# Editing a nanobody against a putative Pentapetalae kinase

The target was a putative non-specific serine/threonine protein kinase from Pentapetalae, possibly just one domain of it.

Target sequence: MERITWFFMIVYYYCCMASLTMAAQTNISTDQSALLALKSCITHDPQNKILSNWSTTTQVCNWAGVTCGAGHHRVTDLNISNFGLVGTIAPELGNLSFLVNMDFTNNNFHGSLPQELSRLRQLKFICFRLNRLMGIIPSWLGSLSKLQTINLRGNKFSGSIPTAMCNLSVLQVINLGYNQLSGTLRT

Starting nanobody, numbered sequentially along the chain: QVQLVESGGGLVQAGGSLRLSCAASGRGYRIYLAGWFRQAPGKERDIVAAIYASSGSAYYADSVKGRFTISRDNAKNTVYLQMNSLKPEDTAVYYCNALLQHLETGILIKSWGQGTQVTVSS

Predicted structure:
Amino acid sequence: MERITWFFMIVYYYCCMASLTMAAQTNISTDQSALLALKSCITHDPQNKILSNWSTTTQVCNWAGVTCGAGHHRVTDLNISNFGLVGTIAPELGNLSFLVNMDFTNNNFHGSLPQELSRLRQLKFICFRLNRLMGIIPSWLGSLSKLQTINLRGNKFSGSIPTAMCNLSVLQVINLGYNQLSGTLRT
Amino acid sequence: QVQLVESGGGLVQAGGSLRLSCAASGRGYRIYLAGWFRQAPGKERDIVAAIYASSGSAYYADSVKGRFTISRDNAKNTVYLQMNSLKPEDTAVYYCNALLQHLETGILIKSWGQGTQVTVSS
């Protein structure tokens, strides 16, 4: 009786530790789910770059615009520039925890930047140049401590640049031209 | 190349005052948004105050409200931090930080000053 109880306590301990370890980790299937959520937010794909290419029958790292890191094989770069896409920015992109570079240049994305992108702690380069994005420039950008470049030129962003941008110690360049921002940033 | 030049730090007794200056040097840029940060030994760098150059709107950390005043002089491309009623807890290296707008392109670059020591003795 005591040996059986002791065995179950040991098994429970190791199962609990394994479960906690697994719950703290993500893998390429996490990245796949995030990208499929973005695919579901795309209403038009005139060059057929995503709706036909991003399929569960192929490897995520071979998808158009997707680059994975050596060694860990997680998505580090998402470059869907110049695809002519129409849609919104999926909040689930915040689950791409290894993402370093996000380039959505020259599409027709609309709506606002979702708060969930604040989870992208590895992000160094954000480019949403030439889209139809709107709303304020969010203060949570100031929590992305590795950001070096922010390019939001040619959108419909309004308000002022948040003071939280002062917190970004490695930020080098911000391009905000051709928006609806207050101050002296107009065309 | 654009640099931020800080001045005005030093040693002062508790209850005293200091005025920090931060001037943006270099042609073709103006301050869009500037702030002061401080870092005490063994502590993280914290925001103290910030100001938008065009509107003059200012923001303060709770720990300095009513004692510190941030201001700007756009003609001199300079921001100031007037520090009154100084406490020993205000002892830190103070850093100027600014978003500088390129006048022709509108592109913003970020720059840090080298830091200036403020020491408040009891």
């Amino acid at each position: 009786m005591e040996r059986i109880t002791w065995f179950f306590m040991i098994v429970y301990y190791y199962c609990c530790m394994a479960s906690l370890t697994m719950a703290a980790q993500t893998n390429i299937s996490t990245d796949q789910s995030a990208l499929l959520a973005l695919k579901s937010c795309i209403t038009h794909d005139p060059q057929n770059k995503i709706l036909s290419n991003w399929s569960t029958t192929t490897q995520v790292c071979n998808w158009a615009g997707v680059t994975c890191g050596a060694g860990h094989h997680r998505v580090t770069d998402l470059n869907i520039s110049n695809f002519g896409l129409v849609g919104t920015i999926a909040p689930e992109l915040g689950n791409l925890s290894f993402l370093v570079n996000m380039d959505f240049t020259n599409n027709n994305f609309h709506g606002s930047l979702p708060q969930e992108l604040s989870r992208l702690r590895q992000l160094k380069f954000i480019c949403f140049r030439l889209n139809r994005l709107m709303g304020i420039i969010p203060s949570w950008l100031g929590s992305l401590s590795k950001l070096q470049t922010i390019n939001l030129r040619g959108n419909k962003f309004s308000g002022s640049i948040p003071t939280a941008m002062c917190n970004l110690s490695v930020l080098q360049v911000i391009n905000l031209g051709y928006n609806q921002l207050s101050g002296t940033l107009r065309t | 190349q654009v640099q931020l030049v800080e001045s005005g730090g030093g040693l002062v007794q508790a209850g005293g005052s200091l005025r920090l200056s931060c001037a943006a040097s270099g042609r073709g840029y103006r301050i869009y948004l500037a702030g002061w940060f401080r870092q005490a030994p063994g502590k993280e760098r914290d925001i103290v105050a910030a100001i938008y150059a065009s509107s003059g709107s200012a923001y303060y950390a709770d720990s300095v409200k009513g004692r510190f005043t941030i201001s700007r002089d756009n003609a001199k491309n300079t921001v100031y931090l007037q520090m009154n009623s100084l406490k020993p807890e205000d002892t830190a290296v103070y850093y100027c930080n600014a978003l500088l707008q390129h006048l022709e392109t509108g592109i913003l670059i970020k720059s840090w000053g080298q830091g200036t020591q403020v020491t408040v003795s009891s």

All structures and binding effects described here came from computation rather than measurement.

Design 1. The starting nanobody served as the first template, and with R30H and L33I in CDR1 it was predicted to bind worse. The binder's Arg30 had made no lasting contact, whereas Leu33 had rested against the target's helical residues Thr163 and Cys166. Isoleucine is as hydrophobic as leucine but branches closer to the backbone, which may have spoiled that fit. The variant could not be placed reliably on the target, so neither edit could be singled out. The template was kept.

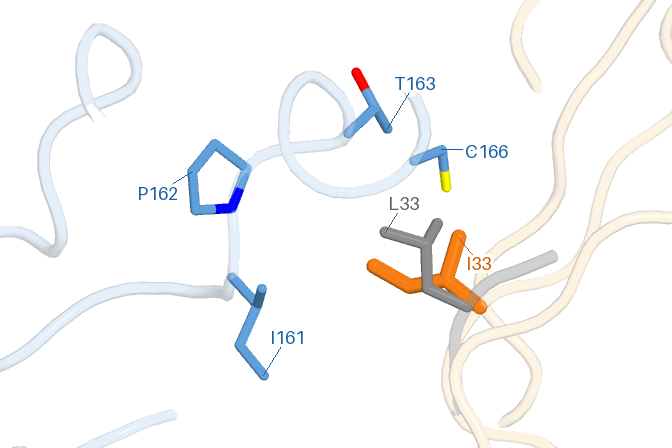
L33I near the target's Thr163 and Cys166, with the old side chain in gray, the new one in orange and target residues in blue. Each close-up shows one of several predicted models, with close polar atoms joined by dashes; a bond that most other predictions lack is treated as absent in the text.

Design 2. Pairing L33A in CDR1 with Q101D in CDR3 had a negative predicted effect. Alanine removed most of the side chain that had covered the target's Thr163 and Cys166. Aspartate replaced a neutral glutamine lying against the target's Leu185 with a shorter, charged group, usually a poor neighbor for leucine. Either change could have been costly, but the binding geometry was too uncertain to tell. Both were discarded.

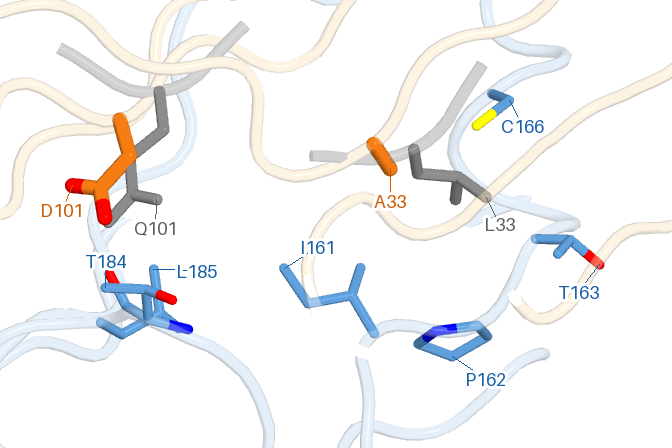
Q101D and L33A with the target's Thr163, Cys166, Thr184 and Leu185.

Design 3. The edits Y52W in CDR2 and I107R in CDR3 were together predicted to destabilize the complex. The binder's Tyr52 had lain along the target's Ser160, Ile161 and Thr163 and hydrogen-bonded to the Ile161 backbone, while Ile107 had leaned on the target's Asn175. Tryptophan is also aromatic, but it is wider and lacks tyrosine's hydroxyl, and arginine put a long, charged chain in place of a compact one. No dependable model of the complex emerged to show which mattered, and the template stayed.

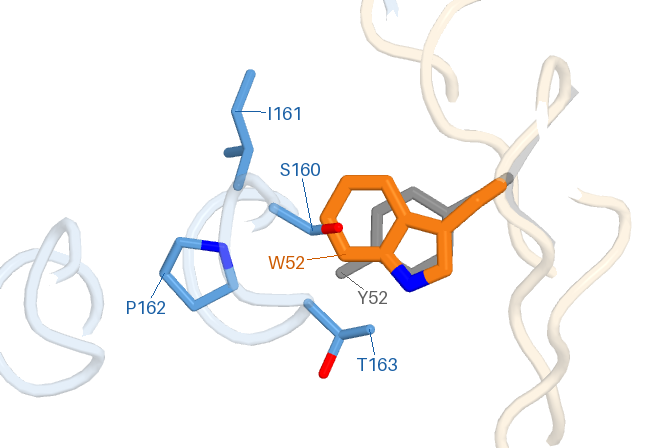
Y52W beside target residues Ser160 to Thr163.

Design 4. With Y32E in CDR1 and L99W in CDR3, predicted affinity was lower. The binder's Tyr32 had contacted the target's Ile161, Gly183 and Leu185 and formed a hydrogen bond with the Ser182 backbone. Glutamate offered a negative charge instead of a broad ring for this largely nonpolar surface. Tryptophan, meanwhile, needed more room than Leu99 had occupied against the target's Ile174. These explanations remained conjecture because the variant's placement was unresolved, and neither edit was retained.

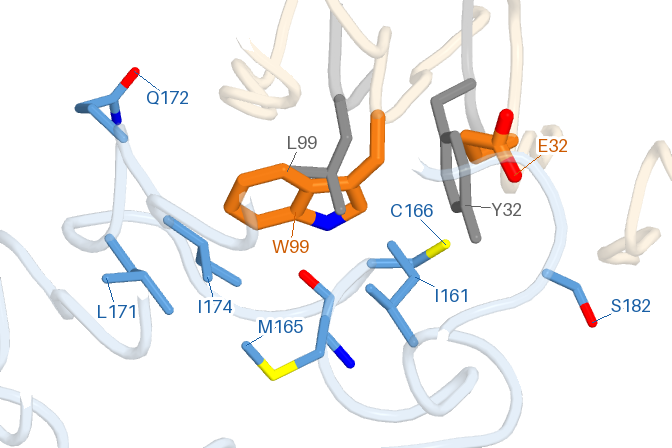
L99W and Y32E among target residues including Ile161, Ile174 and Ser182.

Design 5. On its own, L33F was predicted to be damaging. Phenylalanine preserved the hydrophobic character of this CDR1 position but set a larger, rigid ring where leucine had met the target's Thr163 and Cys166. Although no trustworthy bound structure was obtained, the single edit suggested that hydrophobicity was not enough here and that shape or size also counted. The binder kept Leu33.

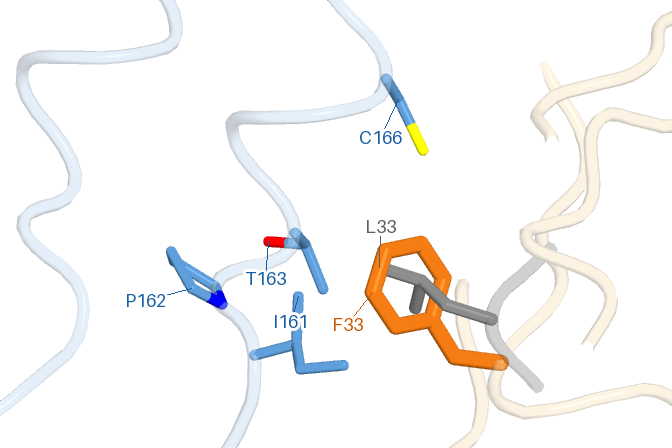
L33F next to the target's Ile161, Pro162, Thr163 and Cys166.

Design 6. Combining S57R in CDR2 with K110L in CDR3 gave a strongly positive predicted effect. Neither serine nor arginine at 57 held a steady contact. The binder's Lys110 had hydrogen-bonded to the backbone of the target's Met165, Cys166 and Leu168, and its own backbone had paired with that of Gln172. Leu110 gave up those bonds but stayed against Cys166, Leu168 and Leu171. Elsewhere, the binder's Tyr32 gained a hydrogen bond to the Ile161 backbone and Asn97 engaged Cys166, while Phe37 left Asn167 and the Tyr52 side chain eased off Ile161. Leucine plausibly suited this nonpolar patch because it avoided the cost of stripping water from a charge, though the paired edits shared the credit. This design became the template.

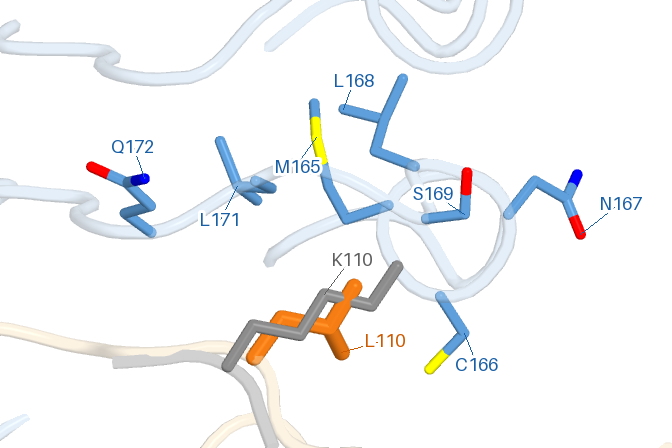
K110L with the target's Met165, Cys166, Leu168, Leu171 and Gln172.

Design 7. The pair S55D in CDR2 and N97W in CDR3 was predicted to be advantageous. Position 55 had no persistent contact before or after. The binder's Asn97 had touched the target's Cys166 and hydrogen-bonded to its backbone, and Trp97 kept only the packing. Around it, the framework's Ile47 replaced Leu33 and Phe37 against Cys166. The binder's Arg57 also formed a hydrogen bond with Ser160, and Tyr32 shifted from Thr184 to Leu185. A broad indole ring may have covered the cysteine better than a small amide, but Asp55 could also have contributed indirectly. Both edits joined the template.

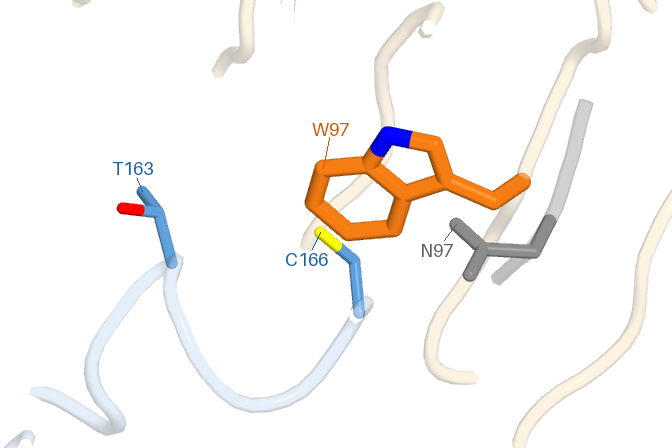
N97W beside the target's Thr163 and Cys166.

Design 8. The single CDR2 edit Y52E was predicted to bind much worse. In the template, Tyr52 had packed against the target's Ser160 and Thr163 and hydrogen-bonded to the Ile161 backbone. Glutamate has no flat ring to lay on that surface and, when charged, cannot donate a side-chain hydrogen bond as tyrosine can. Losing these properties probably mattered, although the variant had no credible bound arrangement in which to check. The tyrosine was kept.

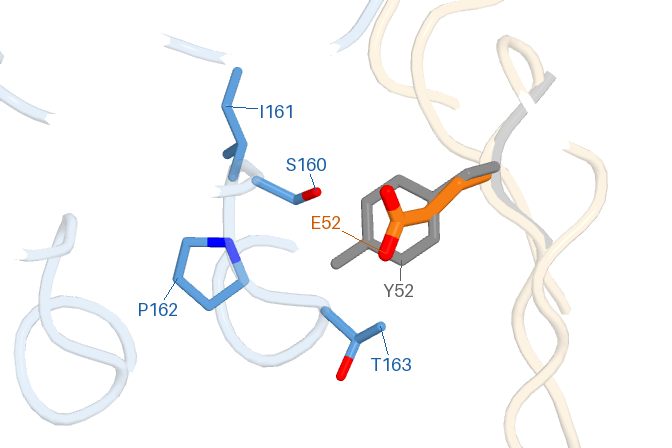
Y52E laid onto the template's pose, near target residues Ser160 to Thr163.

Design 9. Introducing I107R and L110W into CDR3 made predicted affinity far lower. The binder's Ile107 had only grazed the target's Val173, Ile174 and Asn175, and arginine found no regular partner. Leu110 had sat against the target's Cys166 and Leu168, whereas Trp110 merely brushed these residues, Met165 and Leu171. The backbone hydrogen bond between the binder's Leu108 and the target's Ile174 also disappeared. The tryptophan may have been too bulky to settle in, disturbing the loop, but Arg107 could equally have played a part. The template was unchanged.

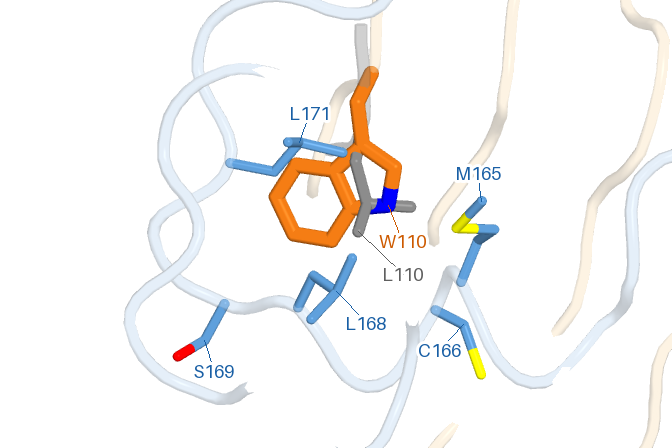
L110W with the target's Met165, Cys166, Leu168, Ser169 and Leu171.

Design 10. The CDR2 edit Y59L was predicted to be tolerated, with essentially no change in binding. Tyrosine and leucine alike only skimmed the target's Thr163. The binder's Trp97 picked up a contact with that threonine as Tyr52 lost one. Position 59 thus appeared peripheral, with little need for an aromatic ring. Since the edit brought no clear benefit, it was not carried forward.

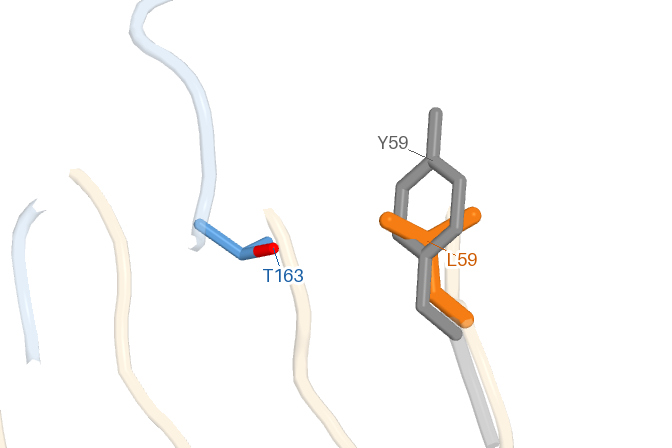
Y59L near the target's Thr163.

Design 11. With R30P in CDR1, the nanobody was predicted to bind better. Neither residue made a sustained contact with the target, so direct interactions at this position did not explain the result. New contacts appeared elsewhere: the framework's Arg45 hydrogen-bonded to the target's Cys166 backbone, Gln101 packed against Thr184, and the Thr105 backbone bonded to Arg153. Proline restricts backbone rotation and may have held CDR1 in a helpful shape, although removing arginine's charge was another possible cause. The template now included Pro30.

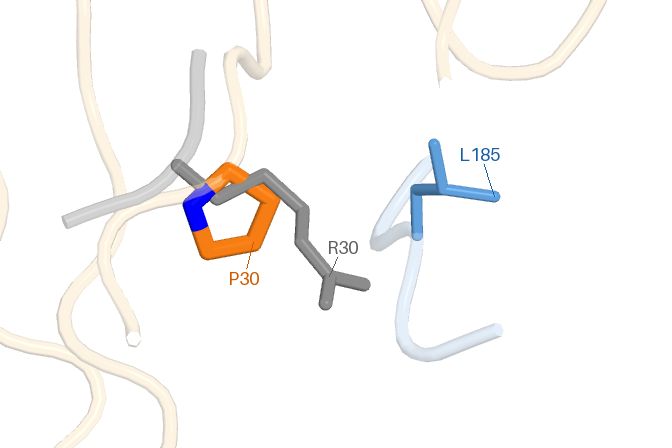
R30P with the target's Leu185.

Design 12. The edits W97N and L110K, which restored the starting residues at both CDR3 positions, were predicted to destabilize the complex severely. Asn97 hardly reached the target's Cys166, against which tryptophan had packed. Lys110 recovered its hydrogen bonds to the Met165, Cys166, Leu168 and Gln172 backbone but lost leucine's packing against Leu168. The binder's Leu33 and Phe37 returned to Cys166, while Ile47 and Arg45 let go of it and Tyr32 lost its bond to Ile161. Because Asp55 and Arg57 were still present, this comparison supported the value of Trp97 and Leu110 as a pair. Nonpolar coverage seemed worth more here than lysine's hydrogen bonds, and the template stood.

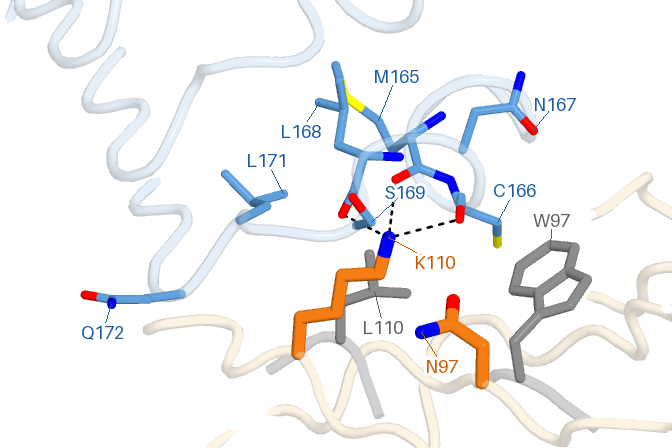
L110K and W97N with target residues including Met165, Cys166, Leu168 and Gln172.

Design 13. For L33W in CDR1, the predicted effect was strongly negative. The template's Leu33 had rested on the target's Thr163, and the tryptophan variant could not be positioned with any certainty. As with phenylalanine, an aromatic ring may have crowded the target helix. Crowding would not account for the alanine and isoleucine designs, but each of those had carried a second edit. Leucine remained in place.

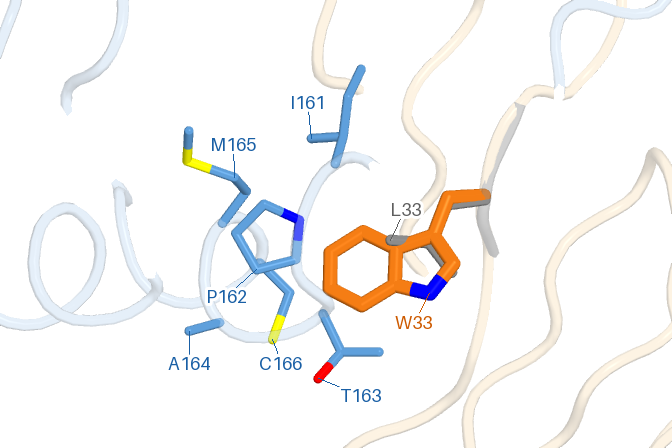
L33W laid onto the template's pose, beside target residues Ile161 to Cys166.

Design 14. Together, P30M in CDR1 and L110V in CDR3 were predicted to be highly damaging. Methionine, like proline, had no stable target contact. Val110 lost leucine's packing on the target's Cys166 and Leu168 and made only glancing contact with Met165, Leu171 and Ile174. The binder's Phe37 regained Cys166, but Ala50 left Thr163, and the hydrogen bonds from Arg45 and Thr105 that had appeared with Pro30 vanished. Valine may have been too short for the patch, and methionine may have loosened CDR1. Their effects could not be separated, and both were dropped.

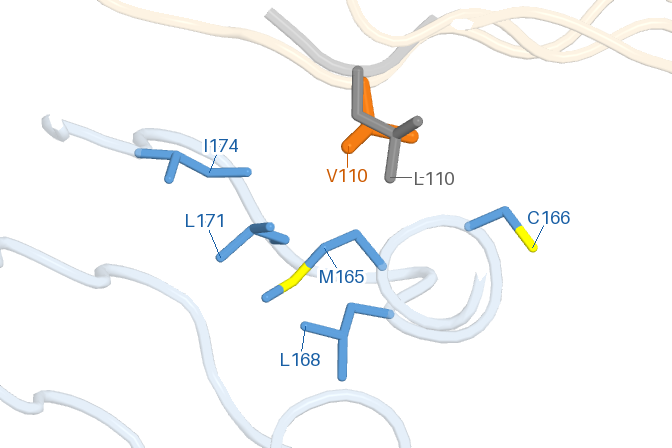
L110V with the target's Met165, Cys166, Leu168, Leu171 and Ile174.

Design 15. Making Y32L alone in CDR1 left predicted affinity lower. The binder's Tyr32 had hydrogen-bonded to the backbone of the target's Ile161 and Ser182 while packing against Ile161 and Gly183. Leucine contacted only Leu185, and the contacts of the binder's Arg45, Gln101 and Thr105 with Cys166, Thr184 and Arg153, respectively, were lost too. Tyrosine's reach, ring and hydroxyl apparently let it bridge the target's loops in a way that a purely nonpolar chain could not. The template retained Tyr32.

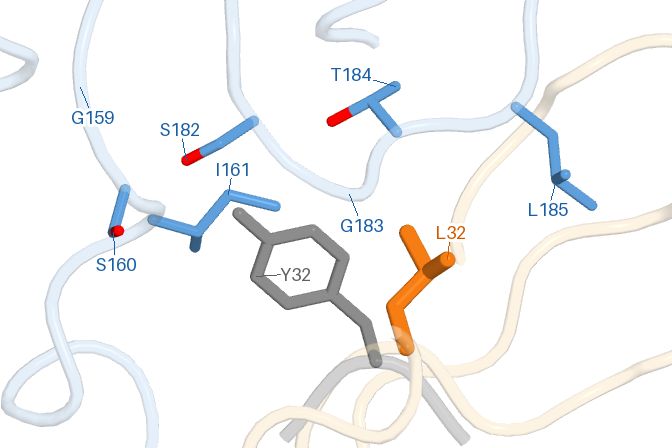
Y32L among the target's Ile161, Ser182, Gly183 and Leu185.

Design 16. A variant carrying Y32R in CDR1 and L103V in CDR3 was predicted to bind far worse. Arginine can donate hydrogen bonds, but it is charged and flexible, unlike the ring that had fitted against the target's Ile161 and Gly183. The binder's Leu103 had only lightly touched the target's Arg186. That made Y32R the likelier cause, in keeping with the other replacements of Tyr32, though the second edit and the lack of a reliable pose left this unproven. Neither edit was adopted.

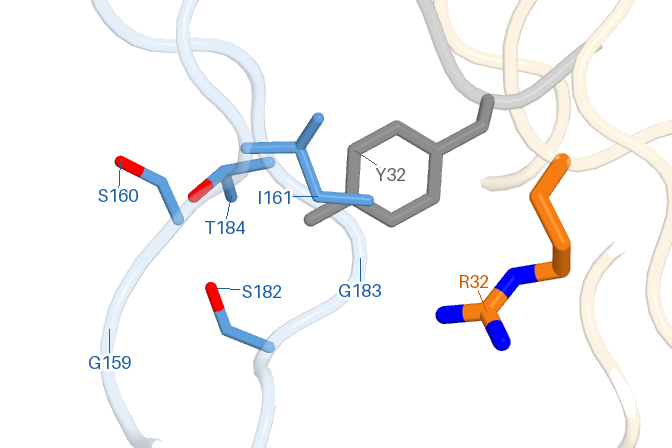
Y32R with the target's Ser160, Ile161, Ser182 and Gly183.

The best design overall was design 11, which carried R30P, S55D, S57R, N97W and K110L. It was predicted to bind far better than the starting nanobody, and its interface was modelled with confidence.

Final sequence: QVQLVESGGGLVQAGGSLRLSCAASGRGYPIYLAGWFRQAPGKERDIVAAIYASDGRAYYADSVKGRFTISRDNAKNTVYLQMNSLKPEDTAVYYCWALLQHLETGILILSWGQGTQVTVSS

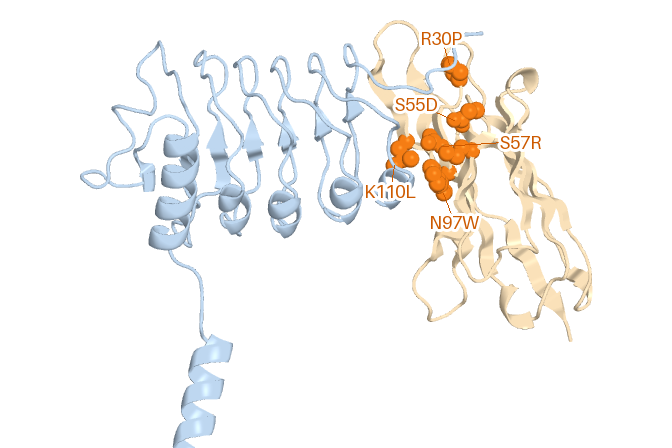
The whole final complex, with the target in pale blue, the binder in pale orange and the side chains that differ from the start as orange spheres.

Against this target, the predictions favored well-fitted nonpolar side chains over Cys166 and Leu168, supplied by the binder's Trp97 and Leu110 with support from Ile47 and Trp112. They favored tyrosines at 32 and 52, which combined packing with hydrogen bonds to the target backbone around Ile161 and Ser182, and leucine at 33 against Thr163. The binder's Leu108, never edited, packed against the target's Ile161, Ile174 and Leu176 and paired with the Ile174 backbone. Proline was preferred at 30 despite making no steady contact, while position 59 accepted leucine and the separate value of Asp55 and Arg57 remained unknown.

The predictions argued against aromatic bulk at 33, glutamate at 52 and leucine at 32. Designs with a charge at 32, tryptophan at 52, arginine at 107, or lysine, valine or tryptophan at 110 also fared worse, though always alongside another edit. Overall, the models favored a close fit to the target's nonpolar patches, even at the cost of some hydrogen bonds.